Client: The target is imidazole glycerol phosphate synthase subunit hisH from Cyanidium caldarium.

Target sequence: MKNIGIINCGMGNLHSVSNAISNIGFNPVIINASKDLVSFACSALVLPGVGSFDLAIDRLEKKNLIEPVKLWIQEDRPFVGICLGLQLLFEGSDEGSKPGLKIFNGYVSQFKHSLVKKVPHMGWNKLYFNRFNTIDNLVPHYFHYDLQPWAYFVHSYYIEPKDCYTFNTTSLTFYGKQKIVSSISYNNILATQFHPEKSGLFGLFILKRFLSSY

Starting nanobody: EVQLVESGGGLVQAGGSLRLFCAASGFTFSSHFMAWLRQAPGKRREWVAMINTGGETDYADSVKDRFTISRDNAKNTVSLQMNSLKPEDTAIYFCAAEVWFTGNYFYTDYWGQGTQVTVSS

Predicted starting complex, target first:
Amino acid sequence: MKNIGIINCGMGNLHSVSNAISNIGFNPVIINASKDLVSFACSALVLPGVGSFDLAIDRLEKKNLIEPVKLWIQEDRPFVGICLGLQLLFEGSDEGSKPGLKIFNGYVSQFKHSLVKKVPHMGWNKLYFNRFNTIDNLVPHYFHYDLQPWAYFVHSYYIEPKDCYTFNTTSLTFYGKQKIVSSISYNNILATQFHPEKSGLFGLFILKRFLSSY
Amino acid sequence: EVQLVESGGGLVQAGGSLRLFCAASGFTFSSHFMAWLRQAPGKRREWVAMINTGGETDYADSVKDRFTISRDNAKNTVSLQMNSLKPEDTAIYFCAAEVWFTGNYFYTDYWGQGTQVTVSS
């Protein structure tokens, strides 16, 4: 049974991620300090989170996890970002003033009420795939062709990647008039704006197939 | 401004062949997936063929082995070679950039005005 490290940003809600990891056949371990990465010999790392961008960065700094997480990604080791964990991979956010991890080019923007009627974007929404990307390969074909895949969203900010190819957009979602990049991939990174741990069988399939590939 | 202009449509007898062309402008063509869609009278629009930036292709089951999509990044063009045409292939054919799927439905930001293909029996 492989150990999957779940980074504790102090944001709560680790139970849902831990339960999802257990349900798909892996051993979830909580990462509170850089030494935990070594002592647990994790095969993959998950950065979950909801809430404040700056607070998450501050807590990663206090736990001395900023550089170890960047090194993990630089070494091309398996990594999953969930919701805030996707956003933290970018340069920064309208939500705060602290820089992100700067793994990818782009910025995190607040929804504009001229484009959406309600903030936060909360609830189930459809995913759109192209036929050549990582998510398309992770989900059984019947979810792509016979069933509209739905995922659970809860966020007030969304990523605006720069028009460059440092990563692959793997799904899109529409909320009001706003087009949202709902998942991305790059090398051994999978990151989603939605919560796969709360997205039923679809979300569990994504996590299981990604984590089983390593 | 993004523009996709189709050409090459026409009337052809069943069993014949036709080649469609799409000229693209207003965006970095080599960085985008391209596709052909079609819509027969009274039917919903369906995807026909797709080609990614690296030249990998995918086809709808109804046209597989009969149609071939290709791209020329130097000329910013996409083409669709259609062989062994059937009356069921009669439709308006649209060139599209970046086609995204949810179940049996799809979305695209950009598609052209289309070119008519009519296959007589």
């Amino acid at each position: 049974m492989k150990n999957i490290g779940i980074i504790n940003c102090g944001m709560g809600n680790l139970h849902s991620v831990s339960n999802a990891i257990s349900n798909i056949g892996f051993n979830p371990v909580i990462i509170n300090a850089s030494k935990d990465l070594v002592s647990f010999a994790c095969s993959a790392l998950v950065l979950p989170g909801v809430g404040s961008f700056d607070l998450a960065i501050d807590r990663l700094e206090k736990k001395n996890l900023i550089e170890p997480v960047k090194l993990w990604i630089q070494e091309d080791r398996p990594f999953v970002g969930i919701c805030l964990g996707l956003q933290l991979l970018f340069e920064g956010s309208d939500e705060g003033s602290k820089p992100g991890l700067k793994i990818f080019n782009g910025y995190v923007s607040q929804f504009k009420h001229s484009l959406v009627k309600k903030v936060p974007h909360m609830g189930w929404n459809k995913l759109y795939f192209n036929r050549f990307n990582t998510i398309d390969n992770l989900v059984p074909h019947y979810f792509h062709y016979d069933l509209q895949p739905w995922a659970y969203f809860v966020h007030s900010y969304y990523i605006e990647p720069k028009d460059c190819y440092t990563f692959n957009t793997t799904s899109l979602t529409f909320y009001g008039k706003q087009k949202i990049v709902s998942s991305i991939s790059y090398n051994n990174i999978l990151a989603t704006q939605f919560h796969p741990e709360k997205s039923g069988l679809f979300g569990l399939f994504i996590l299981k197939r990604f984590l089983s590939s390593y | 401004e993004v523009q996709l202009v189709e050409s090459g449509g026409g009337l052809v007898q069943a069993g014949g062949s036709l080649r469609l062309f799409c000229a693209a402008s207003g965006f970095t063509f080599s960085s985008h997936f391209m596709a052909w869609l079609r819509q027969a009278p009274g039917k919903r629009r369906e995807w026909v063929a797709m080609i990614n930036t690296g030249g990998e292709t995918d086809y709808a089951d109804s046209v597989k082995d009969r149609f071939t999509i290709s791209r020329d990044n130097a000329k910013n063009t996409v083409s669709l070679q259609m062989n062994s045409l059937k009356p069921e292939d009669t439709a308006i054919y649209f060139c599209a950039a970046e086609v995204w799927f949810t179940g049996n439905y799809f979305y695209t930001d950009y598609w052209g005005q289309g070119t008519q293909v009519t296959v007589s029996s």

Consultant: All structures and binding outcomes here are computer predictions, not measurements.

Client: Numbering each chain sequentially, what does N104K in the binder's CDR3 do?

Consultant: It ranks about level with the starting design, which remains the current lead. N104 only grazes target Y145, whereas lysine lies against target D146, making a salt bridge and a backbone hydrogen bond. Binder CDR1 also gains contact with target Y165, while binder E56 loses target F132. The new contacts bring no net predicted benefit.

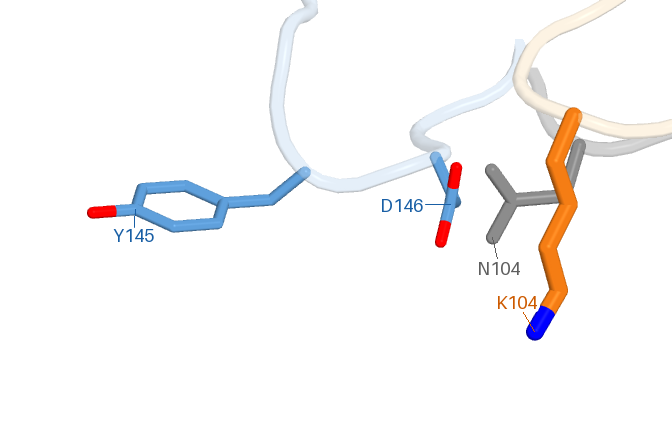
N104K beside target Y145 and D146, with the old side chain gray, the new one orange and target residues blue. Throughout, dashed lines are the polar contacts of just the one model drawn; the description keeps to bonds found in a majority of the models.

Client: What about N52F/T57L in CDR2?

Consultant: This candidate comes out far behind in the prediction. N52 rests against target F132, and T57 brushes the same ring. Larger hydrophobic residues might seem to suit a phenylalanine, but the mutant cannot be placed reliably on the target. Crowding is possible, though neither mutation can be singled out.

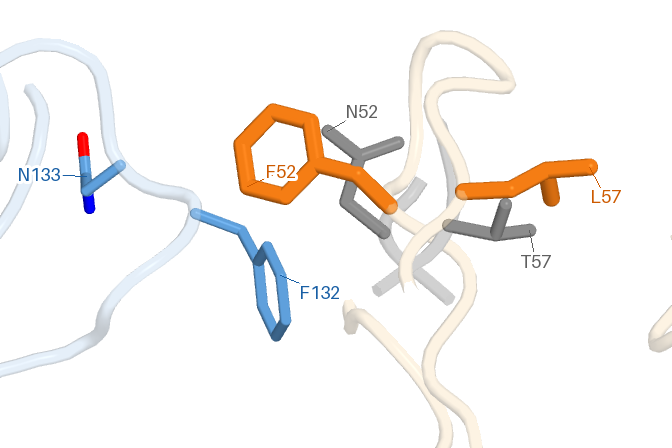
N52F/T57L with target F132 and N133.

Client: And V99I/N104S, both in CDR3?

Consultant: The predicted effect is neutral. Isoleucine, like valine, only skims target F129 and N130, and serine trades a marginal contact with target Y145 for one with D146. Neither side chain engages the target much, so an unchanged ranking is plausible.

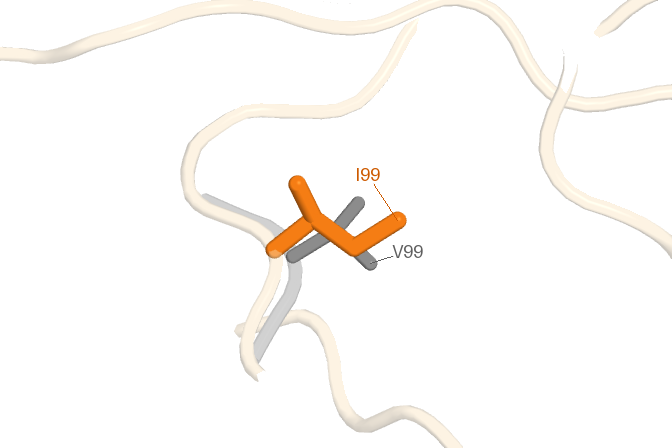
V99I, with no target residue near enough to draw.

Client: How does N104S/Y105E fare?

Consultant: It ranks higher and becomes the current lead. In CDR3, Y105 lies against target Q148, while the glutamate instead forms a salt bridge with target K126. Position 104 stays marginal, and binder S31 picks up target Y165. The charge pair is a plausible explanation, but Y105E is never tested alone.

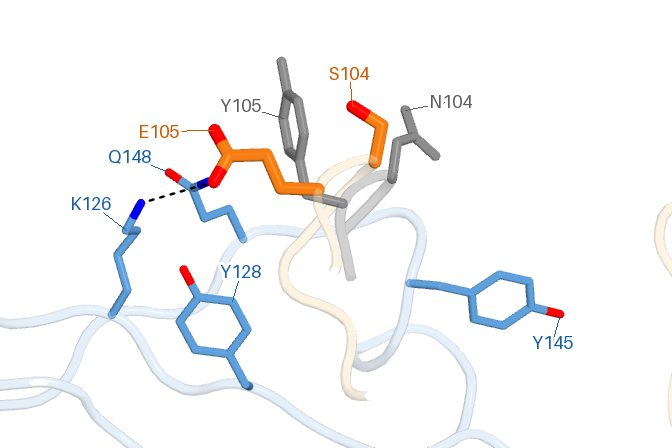
N104S/Y105E with target K126, Y128, Y145 and Q148.

Client: From there, what happens with E56Y/S104K?

Consultant: The predicted effect is negative, so both are dropped. In CDR2, tyrosine sits on target F132 as glutamate does, and lysine, like serine, hardly reaches target Y145. Elsewhere, binder S31 shifts from target Y165 to F167, and binder T53 and E98 gain contacts nearby. These changes don't explain the decline.

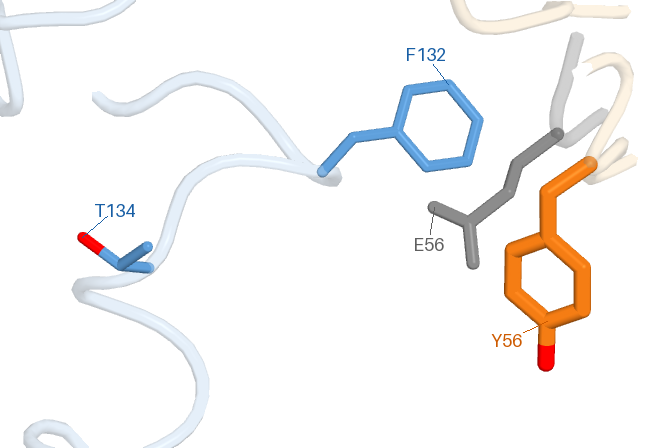
E56Y with target F132 and T134.

Client: What does A97T do, at the base of CDR3?

Consultant: It comes out ahead in the prediction and joins N104S/Y105E in the current lead. Neither alanine nor threonine keeps any contact with the target. However, binder V99 gains a backbone hydrogen bond to target N130, and binder F33 now meets target N133. The effect is presumably indirect, with the branched threonine perhaps adjusting how the loop sits.

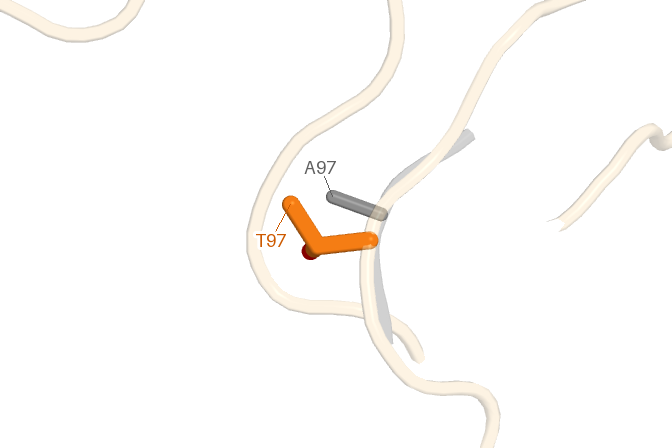
A97T, with no target residue within drawing range.

Client: How about S31D/S104K?

Consultant: It ranks about the same as the current lead. Neither serine has a stable target contact in this comparison. In CDR1, the aspartate packs against target Y165 and hydrogen-bonds to it, while the lysine rests on target D146. Polar groups give up water to make contacts, which may offset what they gain.

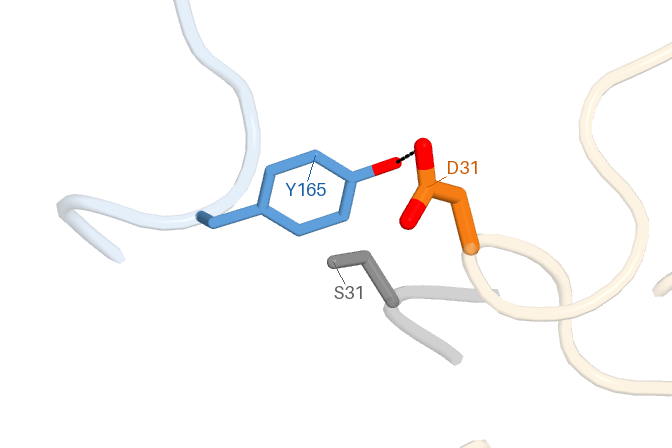
S31D with target Y165.

Client: And with a mutation at 105 too, S31D/S104K/E105D?

Consultant: The prediction is again level. D31 meets target Y165 and K104 meets target D146, but D105 loses the salt bridge to target K126, probably because aspartate is one carbon shorter. Either the other mutations compensate, or that bridge matters less than it first appears.

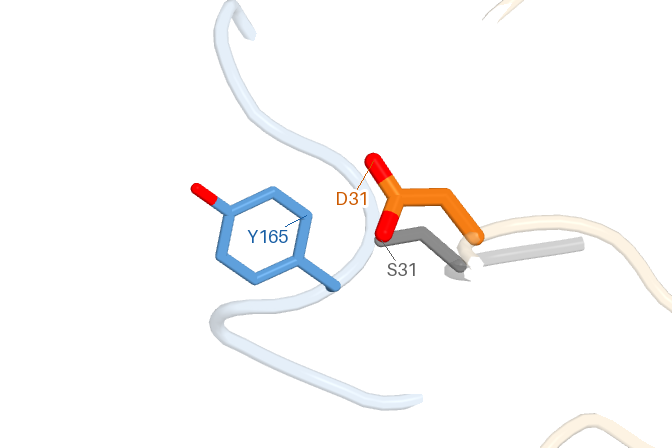
The S31D mutation beside target Y165.

Client: What is the effect of M50L in CDR2?

Consultant: The ranking hardly moves, and methionine stays. Leucine covers the same target residues, R131 and F132, suggesting that either hydrophobic side chain can fill this space. Binder D58 loses its contact with target F132, while binder S104 gains a backbone hydrogen bond to target D146.

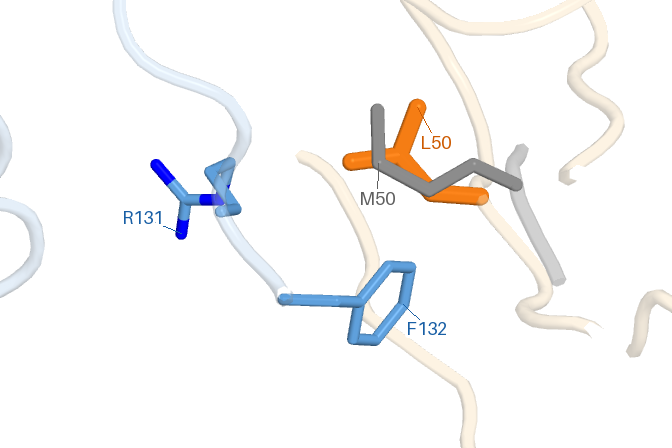
M50L with target R131 and F132.

Client: What about three aspartates, S31D/S104D/E105D?

Consultant: This candidate comes out even in the prediction. D31 touches target Y165 but sits near the like charge of target D163, D104 finds no lasting partner, and D105 lacks the bridge to target K126. Binder F33 and F101 also lose target N133 and F143, respectively. The contacts don't explain why this costs so little.

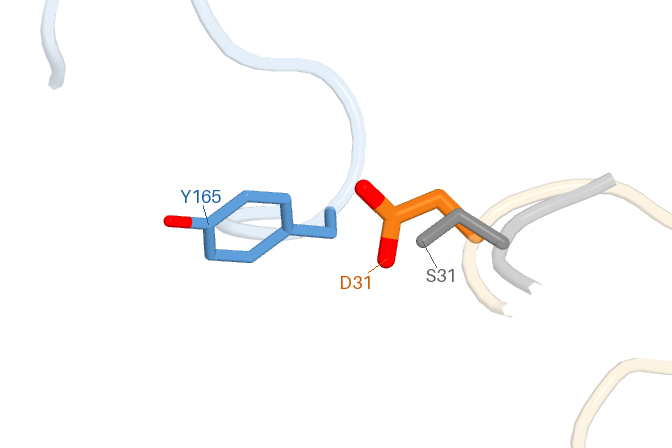
S31D alongside target Y165.

Client: And S31D/S104D, keeping E105?

Consultant: There is no real predicted change, so the current lead stands. D31 gains contact with target Y165, and D104 is as disengaged as serine. The same F33 and F101 contacts disappear, while binder G103 gains a backbone hydrogen bond to target Y142. Taken with the previous candidate, this suggests that either acid is tolerated at 105.

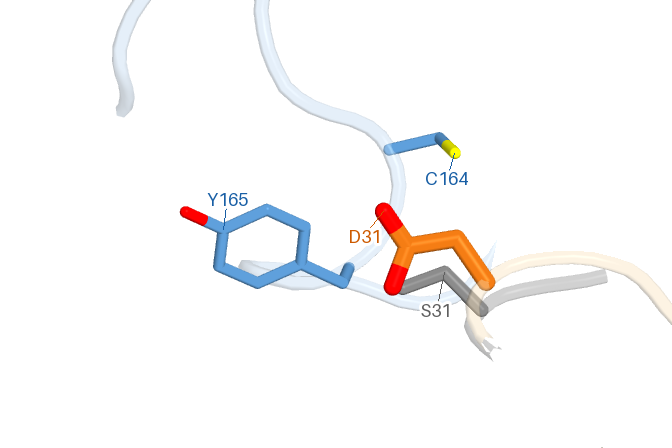
S31D with target C164 and Y165.

Client: What does S104R do?

Consultant: It ranks slightly higher and is carried into the current lead. Where serine has no stable partner, arginine lies against target D146 and forms a salt bridge. Charge alone seems insufficient, since lysine makes that bridge in the starting design without benefit. Arginine's longer reach and broad guanidinium group may suit the site a little better.

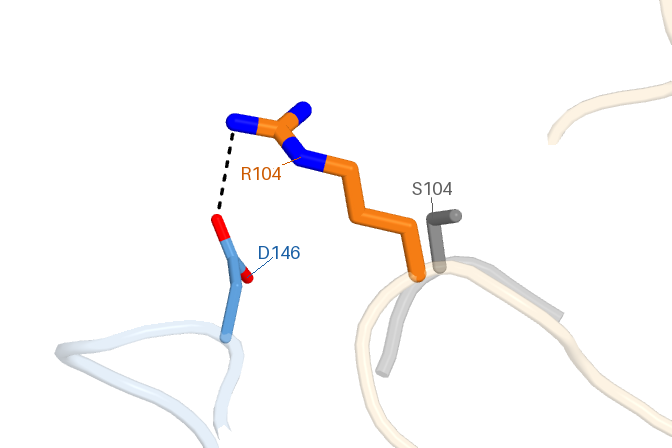
S104R with target D146.

Client: How does S31D fare by itself?

Consultant: Its predicted effect is neutral, and it is not kept. In the current lead, S31 rests against target Y165, whereas aspartate only brushes it. Binder V99 also loses its backbone hydrogen bond to target N130. An acid at 31 appears to offer nothing over serine.

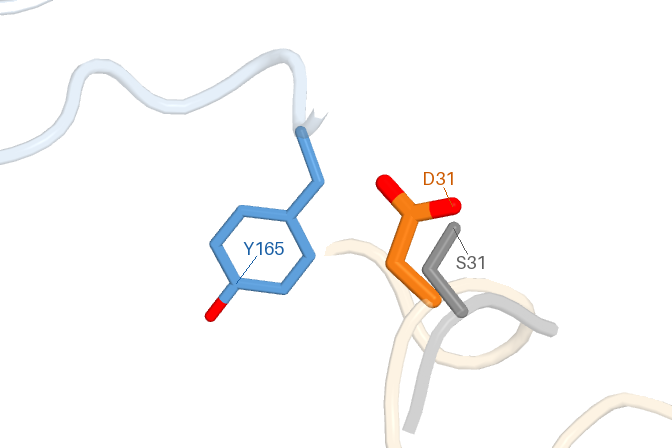
S31D next to target Y165.

Client: And S31D/R104S?

Consultant: That pair ranks lower. D31 packs against target Y165 and hydrogen-bonds to it, but serine at 104 gives up the packing and salt bridge with target D146. Binder F101, G103 and Y107 also lose contacts with target F143, L147 and K179, respectively. Since S31D alone is neutral, removing arginine is the likely cause.

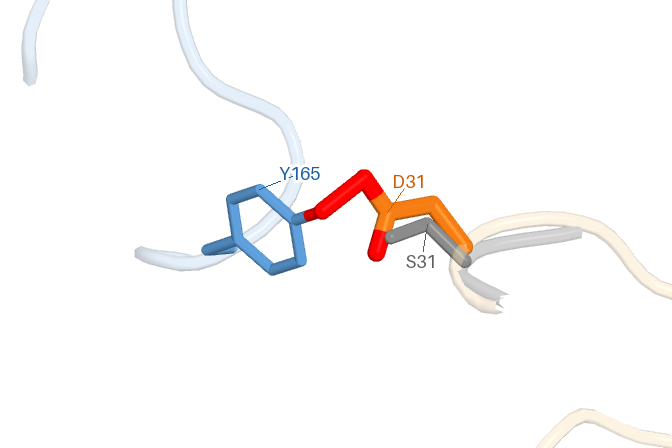
S31D shown with target Y165.

Client: Which design is best overall?

Consultant: The one carrying A97T/N104R/Y105E relative to the start. It ranks far higher than the starting nanobody, though its predicted interface is only moderately confident.

Final sequence: EVQLVESGGGLVQAGGSLRLFCAASGFTFSSHFMAWLRQAPGKRREWVAMINTGGETDYADSVKDRFTISRDNAKNTVSLQMNSLKPEDTAIYFCATEVWFTGREFYTDYWGQGTQVTVSS

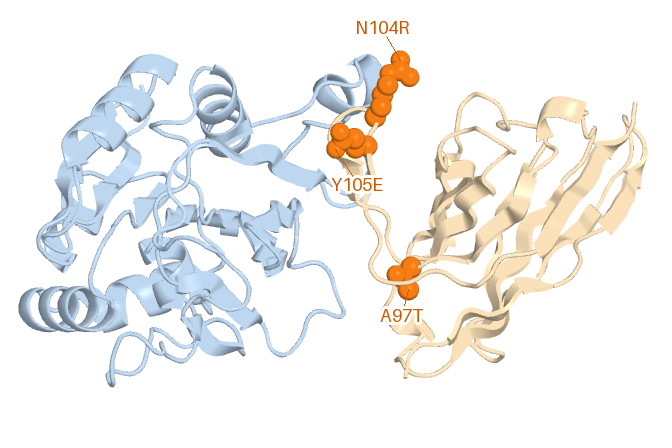
The final complex, with the target pale blue, the binder pale orange and side chains that differ from the start as orange spheres.

Client: So what does this target want from a binder?

Consultant: The predictions favor an interface built around target residues 127 to 133. Binder W100 spans target Y128 to N130 along with T169, S171 and L172. Binder F101 and T102 hydrogen-bond to the target backbone, and binder Y107 covers target Y128 and F174. Binder F33, W47, M50 and N52 gather around target R131 and F132, while binder D58 and D109 pair with target R131 and K179. Most of these positions are never mutated, so their importance is inferred from contacts.

Around that core, the predictions favor threonine at 97, an acid at 105, where glutamate reaches target K126, and, slightly, arginine at 104 facing target D146. Leucine at 50 and aspartate at 31 are tolerated but add nothing. The combinations to avoid are E56Y/S104K and especially N52F/T57L. Both put more bulk beside target F132, although neither isolates that as the cause.